Designing a Minibinder for an Aeropyrum Thioesterase-Like Protein

The target is a fluoroacetyl-CoA-specific thioesterase-like domain-containing protein from Aeropyrum, possibly one domain of it: MPPDLEGLEGFTCSKEWIAEEGHAALHLKHMGLQVLATPYMLLYGEVTARECLDQHLPAGMASVGVEALVRHLAPIPVGSRVMIEARIISVDGKGVSIVIRVKRHDGTLAGEIYHVRRIVRLEELKKRIKQPHS

The starting minibinder has 84 residues: MSMNIKYLKAESPLEEEIIRLLREVARKHRDRIEKGDLRVAIELGPEGRAFFFARQKIDGKTTKIPKFVTLEEAIEKLKELLKQ

The predicted pose of the binder on its target:
Amino acid sequence: MPPDLEGLEGFTCSKEWIAEEGHAALHLKHMGLQVLATPYMLLYGEVTARECLDQHLPAGMASVGVEALVRHLAPIPVGSRVMIEARIISVDGKGVSIVIRVKRHDGTLAGEIYHVRRIVRLEELKKRIKQPHS
Amino acid sequence: MSMNIKYLKAESPLEEEIIRLLREVARKHRDRIEKGDLRVAIELGPEGRAFFFARQKIDGKTTKIPKFVTLEEAIEKLKELLKQ
């Protein structure tokens, strides 16, 4: 029997990341500021959330991102550590809503992300990629 | 058939009020919650921040309200649900 996906509401994962130089906000480097760019904060958050959810999925299934709302609340220096917590808030059919919080090593809340993923069968996704758009 | 109240740790009087109001919402809207027509969830975060989630099904239409809020805003949204 596949696992009860609604039983995942409340499940929480954490992952530590190091803000990489290659992920810095490029225009701020000319001003001597090396801080993580918002799209890469989202990347770290999405990877954390995907791993958190997809570990519970049966073979042949995965999740794909559908929505992200990002609030970048404080700067994250390049080279610093961040702790990212992903919590599954709601499972509604194949839709999974996840809240992600990004904390700097000093405890500052640097980001909040609302993220929605949809659970898909990989064979069905392959078929949709091959179909022409109309 | 309880309301889906998840991830609450009360550390302040406002957080205690949020938990109380969630219980009142669960009581008032028990039938809707049991039928799956209402889901309310609040996640209490650090620094007086919270996440409010409501999903409502009314006349076959589903609406979702996912929002990062202050504790005071969470209270106001719960009071709005109690007025329904």
């Amino acid at each position: 029997m596949p696992p009860d996906l609604e039983g995942l509401e409340g499940f929480t994962c954490s992952k530590e990341w190091i803000a990489e130089e290659g992920h810095a906000a490029l225009h701020l480097k000319h001003m001597g500021l090396q801080v993580l760019a918002t799209p890469y904060m989202l990347l770290y958050g999405e990877v954390t959330a995907r791993e958190c959810l997809d570990q519970h999925l049966p073979a042949g299934m995965a999740s794909v991102g559908v929505e992200a709302l990002v609030r970048h609340l404080a700067p994250i220096p390049v080279g610093s550590r961040v702790m990212i917590e992903a919590r599954i808030i709601s499972v509604d059919g194949k839709g999974v809503s996840i809240v992600i919080r990004v904390k700097r090593h000093d405890g500052t809340l640097a980001g909040e992300i609302y993220h929605v993923r949809r659970i898909v069968r990989l064979e069905e996704l392959k078929k949709r990629i091959k179909q022409p758009h109309s | 058939m309880s309301m889906n109240i998840k991830y609450l740790k009360a550390e302040s009087p406002l957080e205690e009020e949020i938990i109380r109001l969630l219980r009142e919402v669960a009581r008032k809207h028990r039938d809707r919650i049991e039928k799956g027509d209402l889901r309310v969830a609040i996640e209490l975060g650090p620094e007086g921040r919270a996440f409010f989630f409501a999903r409502q099904k009314i006349d076959g239409k589903t609406t979702k309200i996912p929002k990062f809020v202050t504790l005071e805003e969470a209270i106001e949204k719960l009071k709005e649900l109690l007025k329904q």

The site lies mostly on the target's strands, where hydrophobic L69, I89, V99 and Y114 sit among charged E67, R71, R87, D92, R101 and E112, with E9 on a nearby loop. All structures and outcomes here come from computation, and none has been measured. Each mutant is built on and compared with the reference, the best design so far. Initially that is the starting binder, which has no reliably predicted placement and hence no contacts to describe.

Q: What happens when the binder's first strand changes from E to K at position 43?

A: The charge reversal is disfavored by the calculation. The mutant also lacks a reliable placement, so contacts cannot say why.

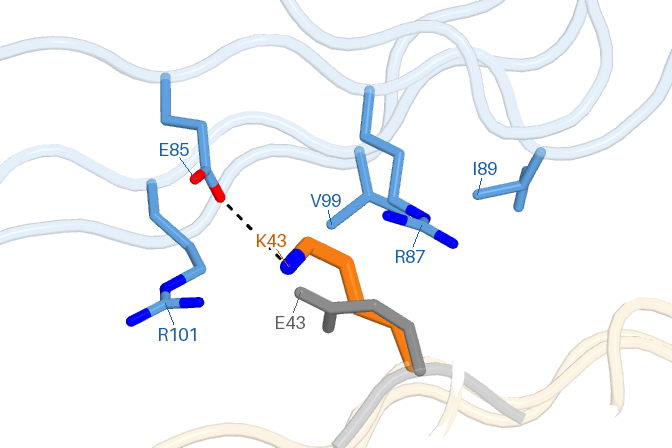
E to K at position 43, with the old side chain gray, the new one orange, and target R87, I89, V99 and R101 blue. Only one of the repeated predictions is pictured each time, with dashes for its possible hydrogen bonds; the text counts only contacts that most of the models share.

Q: What about Y to L at position 7, in a loop, with F to Y at position 51, on the second strand?

A: This mutant is expected to be a weaker binder. How it meets the target remains uncertain.

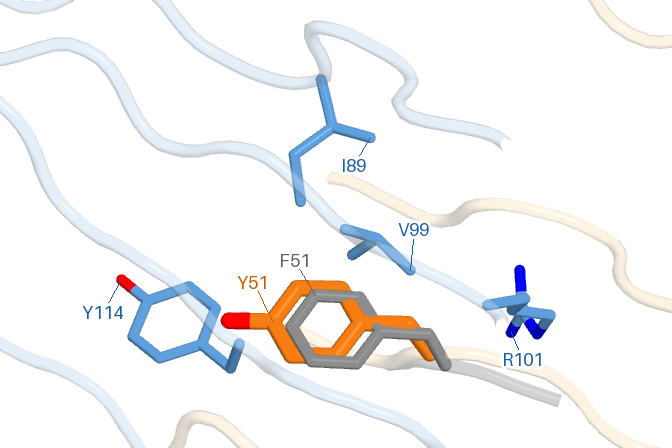
F to Y at position 51, with target I89, V99 and Y114.

Q: Suppose the strands take R to V at position 39 and F to K at position 51?

A: The pair is computed to be unfavorable, again with no dependable structure to interpret.

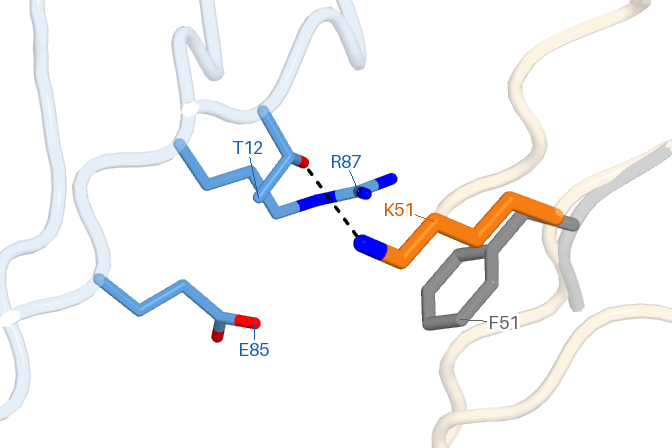
F to K at position 51, the old binder overlaid on the new pose, with target T12, E85 and R87.

Q: And R to D at position 49 with F to L at position 51, both on the second strand?

A: The calculation disfavors this mutant too, and its placement stays unresolved.

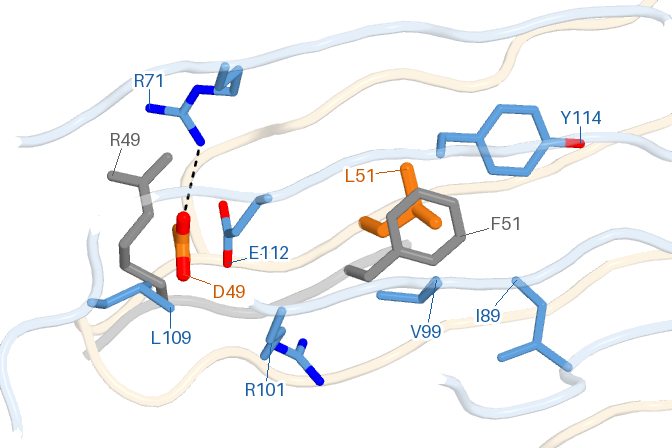
R to D at position 49 and F to L at position 51, with target R71, V99, E112 and Y114.

Q: What comes of trimming two strand residues, I to V at position 42 and F to L at position 53?

A: The mutant is expected to be a far stronger binder and becomes the reference. A defined complex appears, with binder L53 against target I89 and V42 making no lasting target contact. Smaller side chains may let the sheet seat better, though neither change is tested alone.

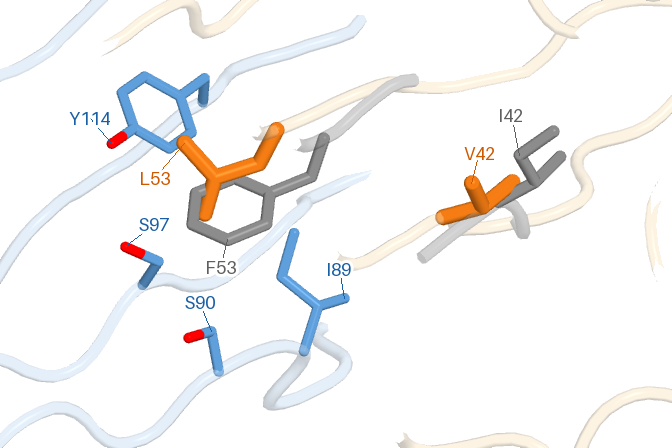
I to V at position 42 and F to L at position 53, with target I89, S90 and Y114.

Q: Binder M3 grazes target E9, and binder A50 grazes R101. What follows from M to N at position 3 and A to E at position 50?

A: The pair is strongly disfavored by the calculation. The placement becomes uncertain, and such faint original contacts do little to explain why.

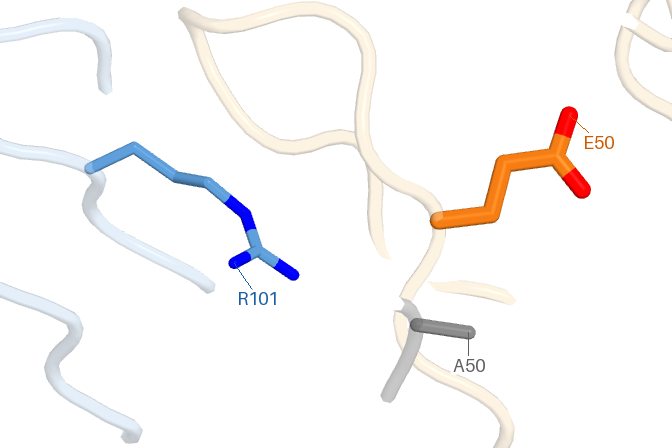
A to E at position 50, overlaid on the reference pose, with target R101.

Q: Binder E43 rests on target I89 and V99 and forms a salt bridge with R101. Binder R49 pairs with E112, touches L109 and lies near the like charge of R71. How do E to Q at position 43 and R to L at position 49 fare?

A: A far weaker binder is expected, with no trustworthy placement. Removing the charges behind both salt bridges is a likely cause.

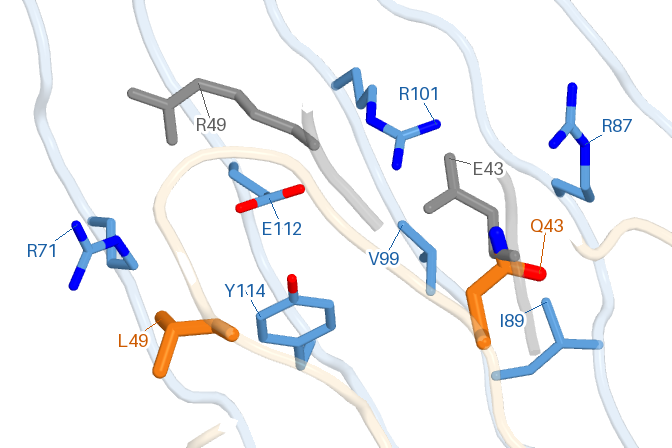
E to Q at position 43 and R to L at position 49, with target R71, R101 and E112.

Q: On the binder's third strand, K64 pairs with target E67 and hydrogen-bonds to Y114, which binder P66 also touches. What about K to D at position 64 and P to I at position 66?

A: This is computed to be unfavorable. I66 still meets Y114, but D64 has no stable partner, and binder R49 nears the like charge of target R101. Aspartate probably suits acidic E67 poorly.

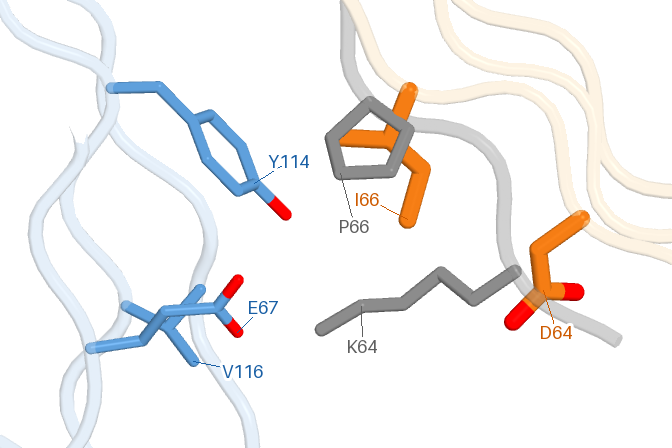
K to D at position 64 and P to I at position 66, with target E67 and Y114.

Q: Binder Y7 lies against target E9 and G10, while E43 contacts I89, V99 and R101. What of Y to Q at position 7 and E to D at position 43?

A: The pair is computed to be about neutral, and the reference stays. Q7 retains only G10. D43 leaves V99 but forms salt bridges with both R87 and R101, while binder P46 loses R101. Keeping the acid may offset the lost packing.

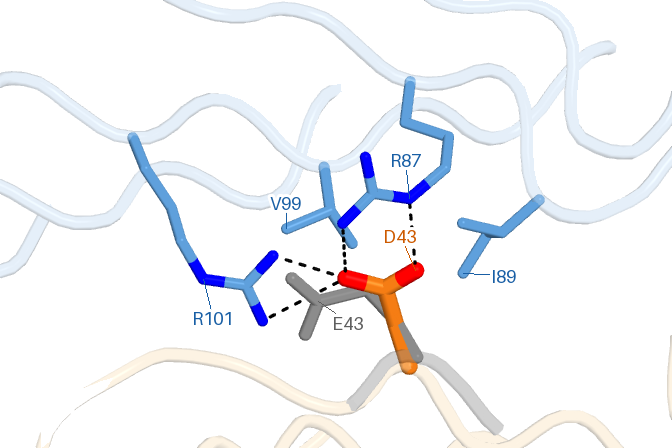
E to D at position 43, with target R87, I89, V99 and R101.

Q: Binder S2, in a loop, brushes target E6 and E9, and P66 rests on Y114. What happens with S to K at position 2 and P to A at position 66?

A: The calculation favors this mutant, and both changes carry forward. K2 only brushes E6, A66 keeps Y114, and binder N4 gains a hydrogen bond to the backbone of E9. Alanine may fit the strand better than proline, or lysine may complement the nearby acids.

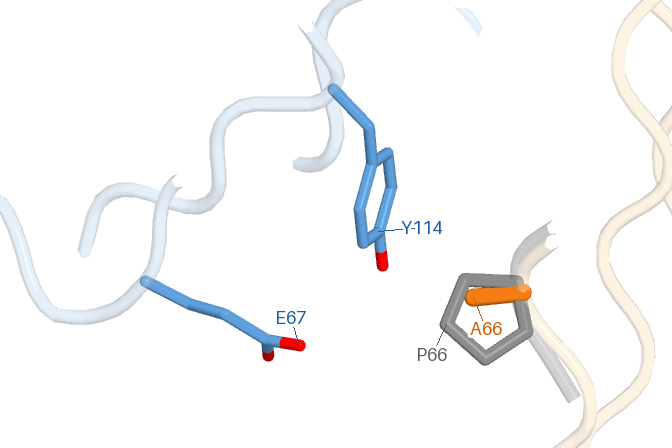
P to A at position 66, with target E67 and Y114.

Q: Binder A50 scarcely reaches target R101, whereas F68, on the third strand, nestles among L69, R71, V99, E112, I113 and Y114. What about A to W at position 50 and F to L at position 68?

A: The result is computed to be highly unfavorable, and the complex loses its definition. Leucine may underfill the ring's place, tryptophan may crowd its surroundings, or both.

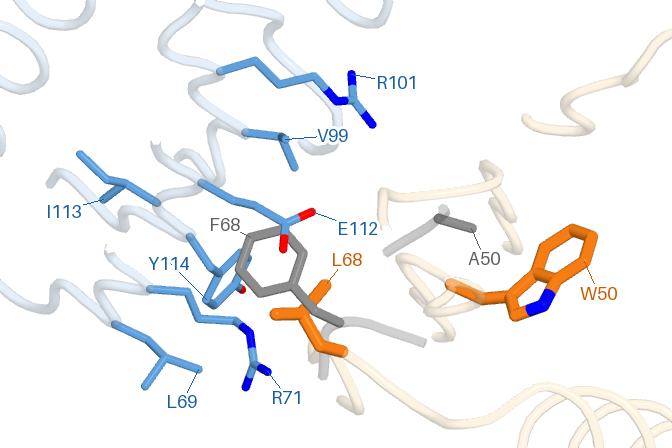
A to W at position 50 and F to L at position 68, with target L69, V99, R101 and Y114.

Q: Binder A41, on the first strand, skims target I89 and S90, and F51 covers I89, V99 and Y114. How do A to E at position 41 and F to I at position 51 fare?

A: The mutant is expected to be a much weaker binder. It sits differently, with I51 retaining only V99 and E41 finding no steady partner. Lost aromatic coverage and a charge beside hydrophobic I89 could each contribute.

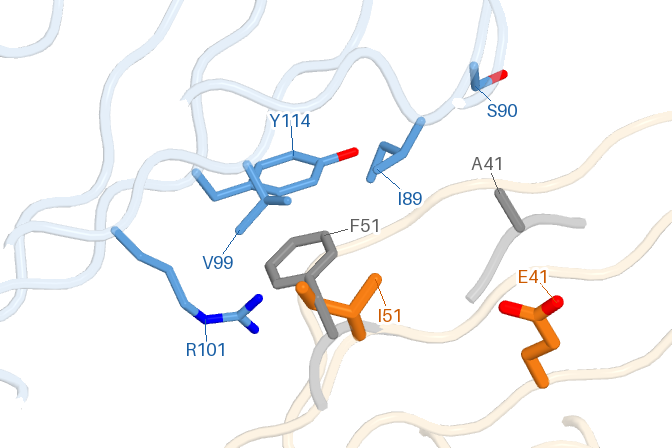
A to E at position 41 and F to I at position 51, with target I89, S90, V99 and Y114.

Q: A74, in the binder's second helix, has no lasting contact with the target. What does A to L at position 74 do?

A: It is computed to be favorable and joins the reference. L74 also stays off the interface, but binder A41 now settles on target I89, L53 reaches Y114, and N4 trades its hydrogen bond for packing against E9. The effect is presumably indirect, perhaps through better packing within the binder.

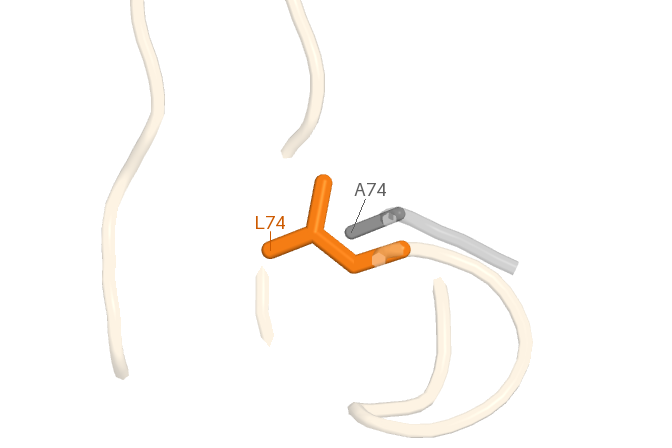
A to L at position 74, with no target residue near enough to draw.

Q: Binder Y7 now touches target E9, G10 and R87, and E43 still pairs with R101. What follows from Y to W at position 7 and E to L at position 43?

A: The calculation strongly disfavors them. W7 adds I89, and L43 lies against R87, V99 and R101, but the salt bridge is gone and binder N4 and P46 lose contacts. Hydrophobic packing seems a poor substitute for the acid.

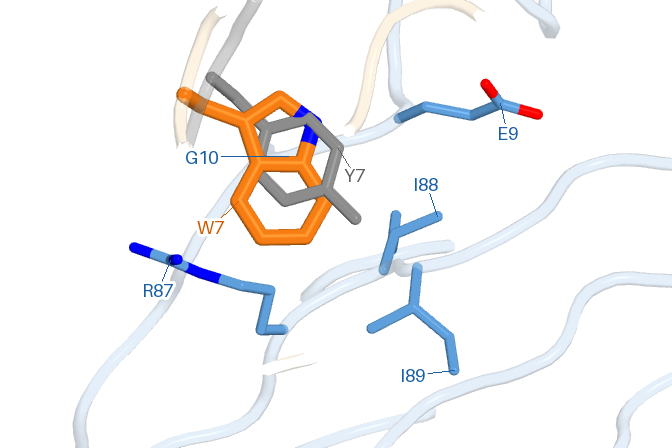
Y to W at position 7, with target E9, G10, R87 and I89.

Q: Binder N4, in a loop, leans on target E9, and A66 on Y114. What about N to R at position 4 and A to L at position 66?

A: A far weaker binder is expected. R4 gains a salt bridge to E9 and a hydrogen bond to the backbone of E6, and L66 keeps Y114. However, binder K64 loses its hydrogen bond to Y114, L53 leaves I89, P46 leaves K103, and R49 approaches R101. Bulk at position 66 may displace the sheet, or R4 may pull it askew.

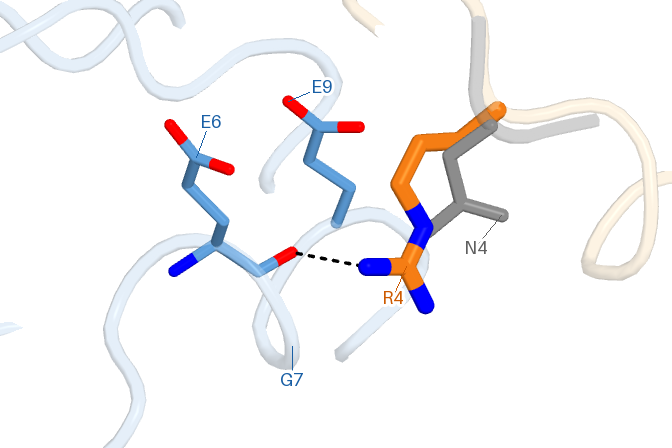
N to R at position 4, with target E6, G7 and E9.

Q: Binder Y7 meets target E9, G10 and R87, and F68 fills its niche by L69, V99 and Y114. What of Y to L at position 7 and F to E at position 68?

A: This is computed to be very unfavorable, leaving no reliable placement. A carboxylate probably cannot replace the ring's broad packing, although the loop change may also cost something.

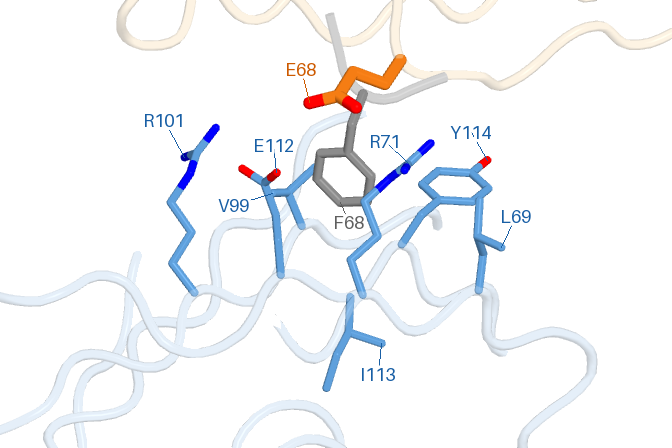
F to E at position 68, with target L69, V99, E112 and Y114.

Q: Binder N4 touches target E9, and K64 engages E67 and Y114. How do N to V at position 4 and K to R at position 64 fare?

A: They are disfavored by the calculation. V4 keeps E9, and R64 keeps the salt bridge and hydrogen bond, but neither R64 nor L53 packs against Y114, and binder R49 nears R101. Lysine's slimmer tip may fit better here.

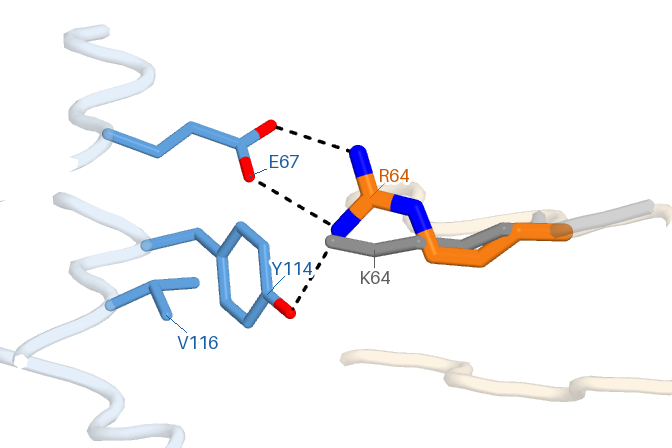
K to R at position 64, with target E67, Y114 and V116.

The best design overall carries K2, V42, L53, A66 and L74, has a confidently modelled interface, and is expected to be a far stronger binder than the start: MKMNIKYLKAESPLEEEIIRLLREVARKHRDRIEKGDLRVAVELGPEGRAFFLARQKIDGKTTKIAKFVTLEELIEKLKELLKQ

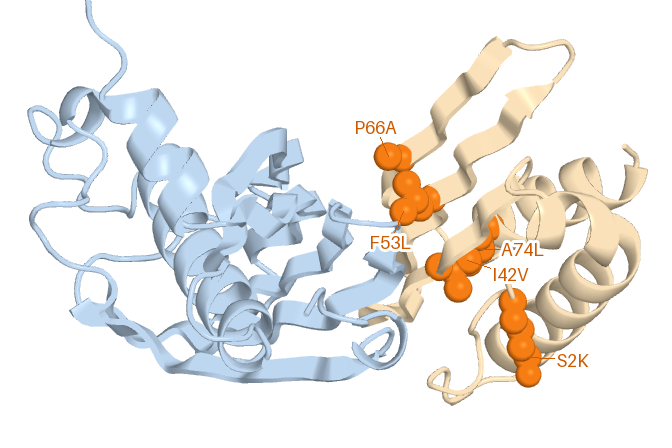
The final complex, with the target pale blue, the binder pale orange, and side chains that differ from the start as orange spheres.

The predictions favor a binder sheet that covers target I89, V99 and Y114 with hydrophobic side chains: phenylalanine at positions 51 and 68, leucine at 53, and small alanines at 41 and 66. Around this patch they favor complementary charges, with an acid at 43 for target R101, arginine at 49 for E112, and lysine at 64 for E67. Binder R39 and R55 add modelled salt bridges to target E9 and D92, and leucine at 74 helps from outside the interface.

They disfavor mutants that replace either phenylalanine, remove the charges at 43, 49 or 64, or put bulky or charged residues at 41, 50 or 66. Most of these changes come in pairs, so the preferences at single positions remain inferences. In these models, extra loop contacts do not make up for disturbing the sheet's packing and salt bridges.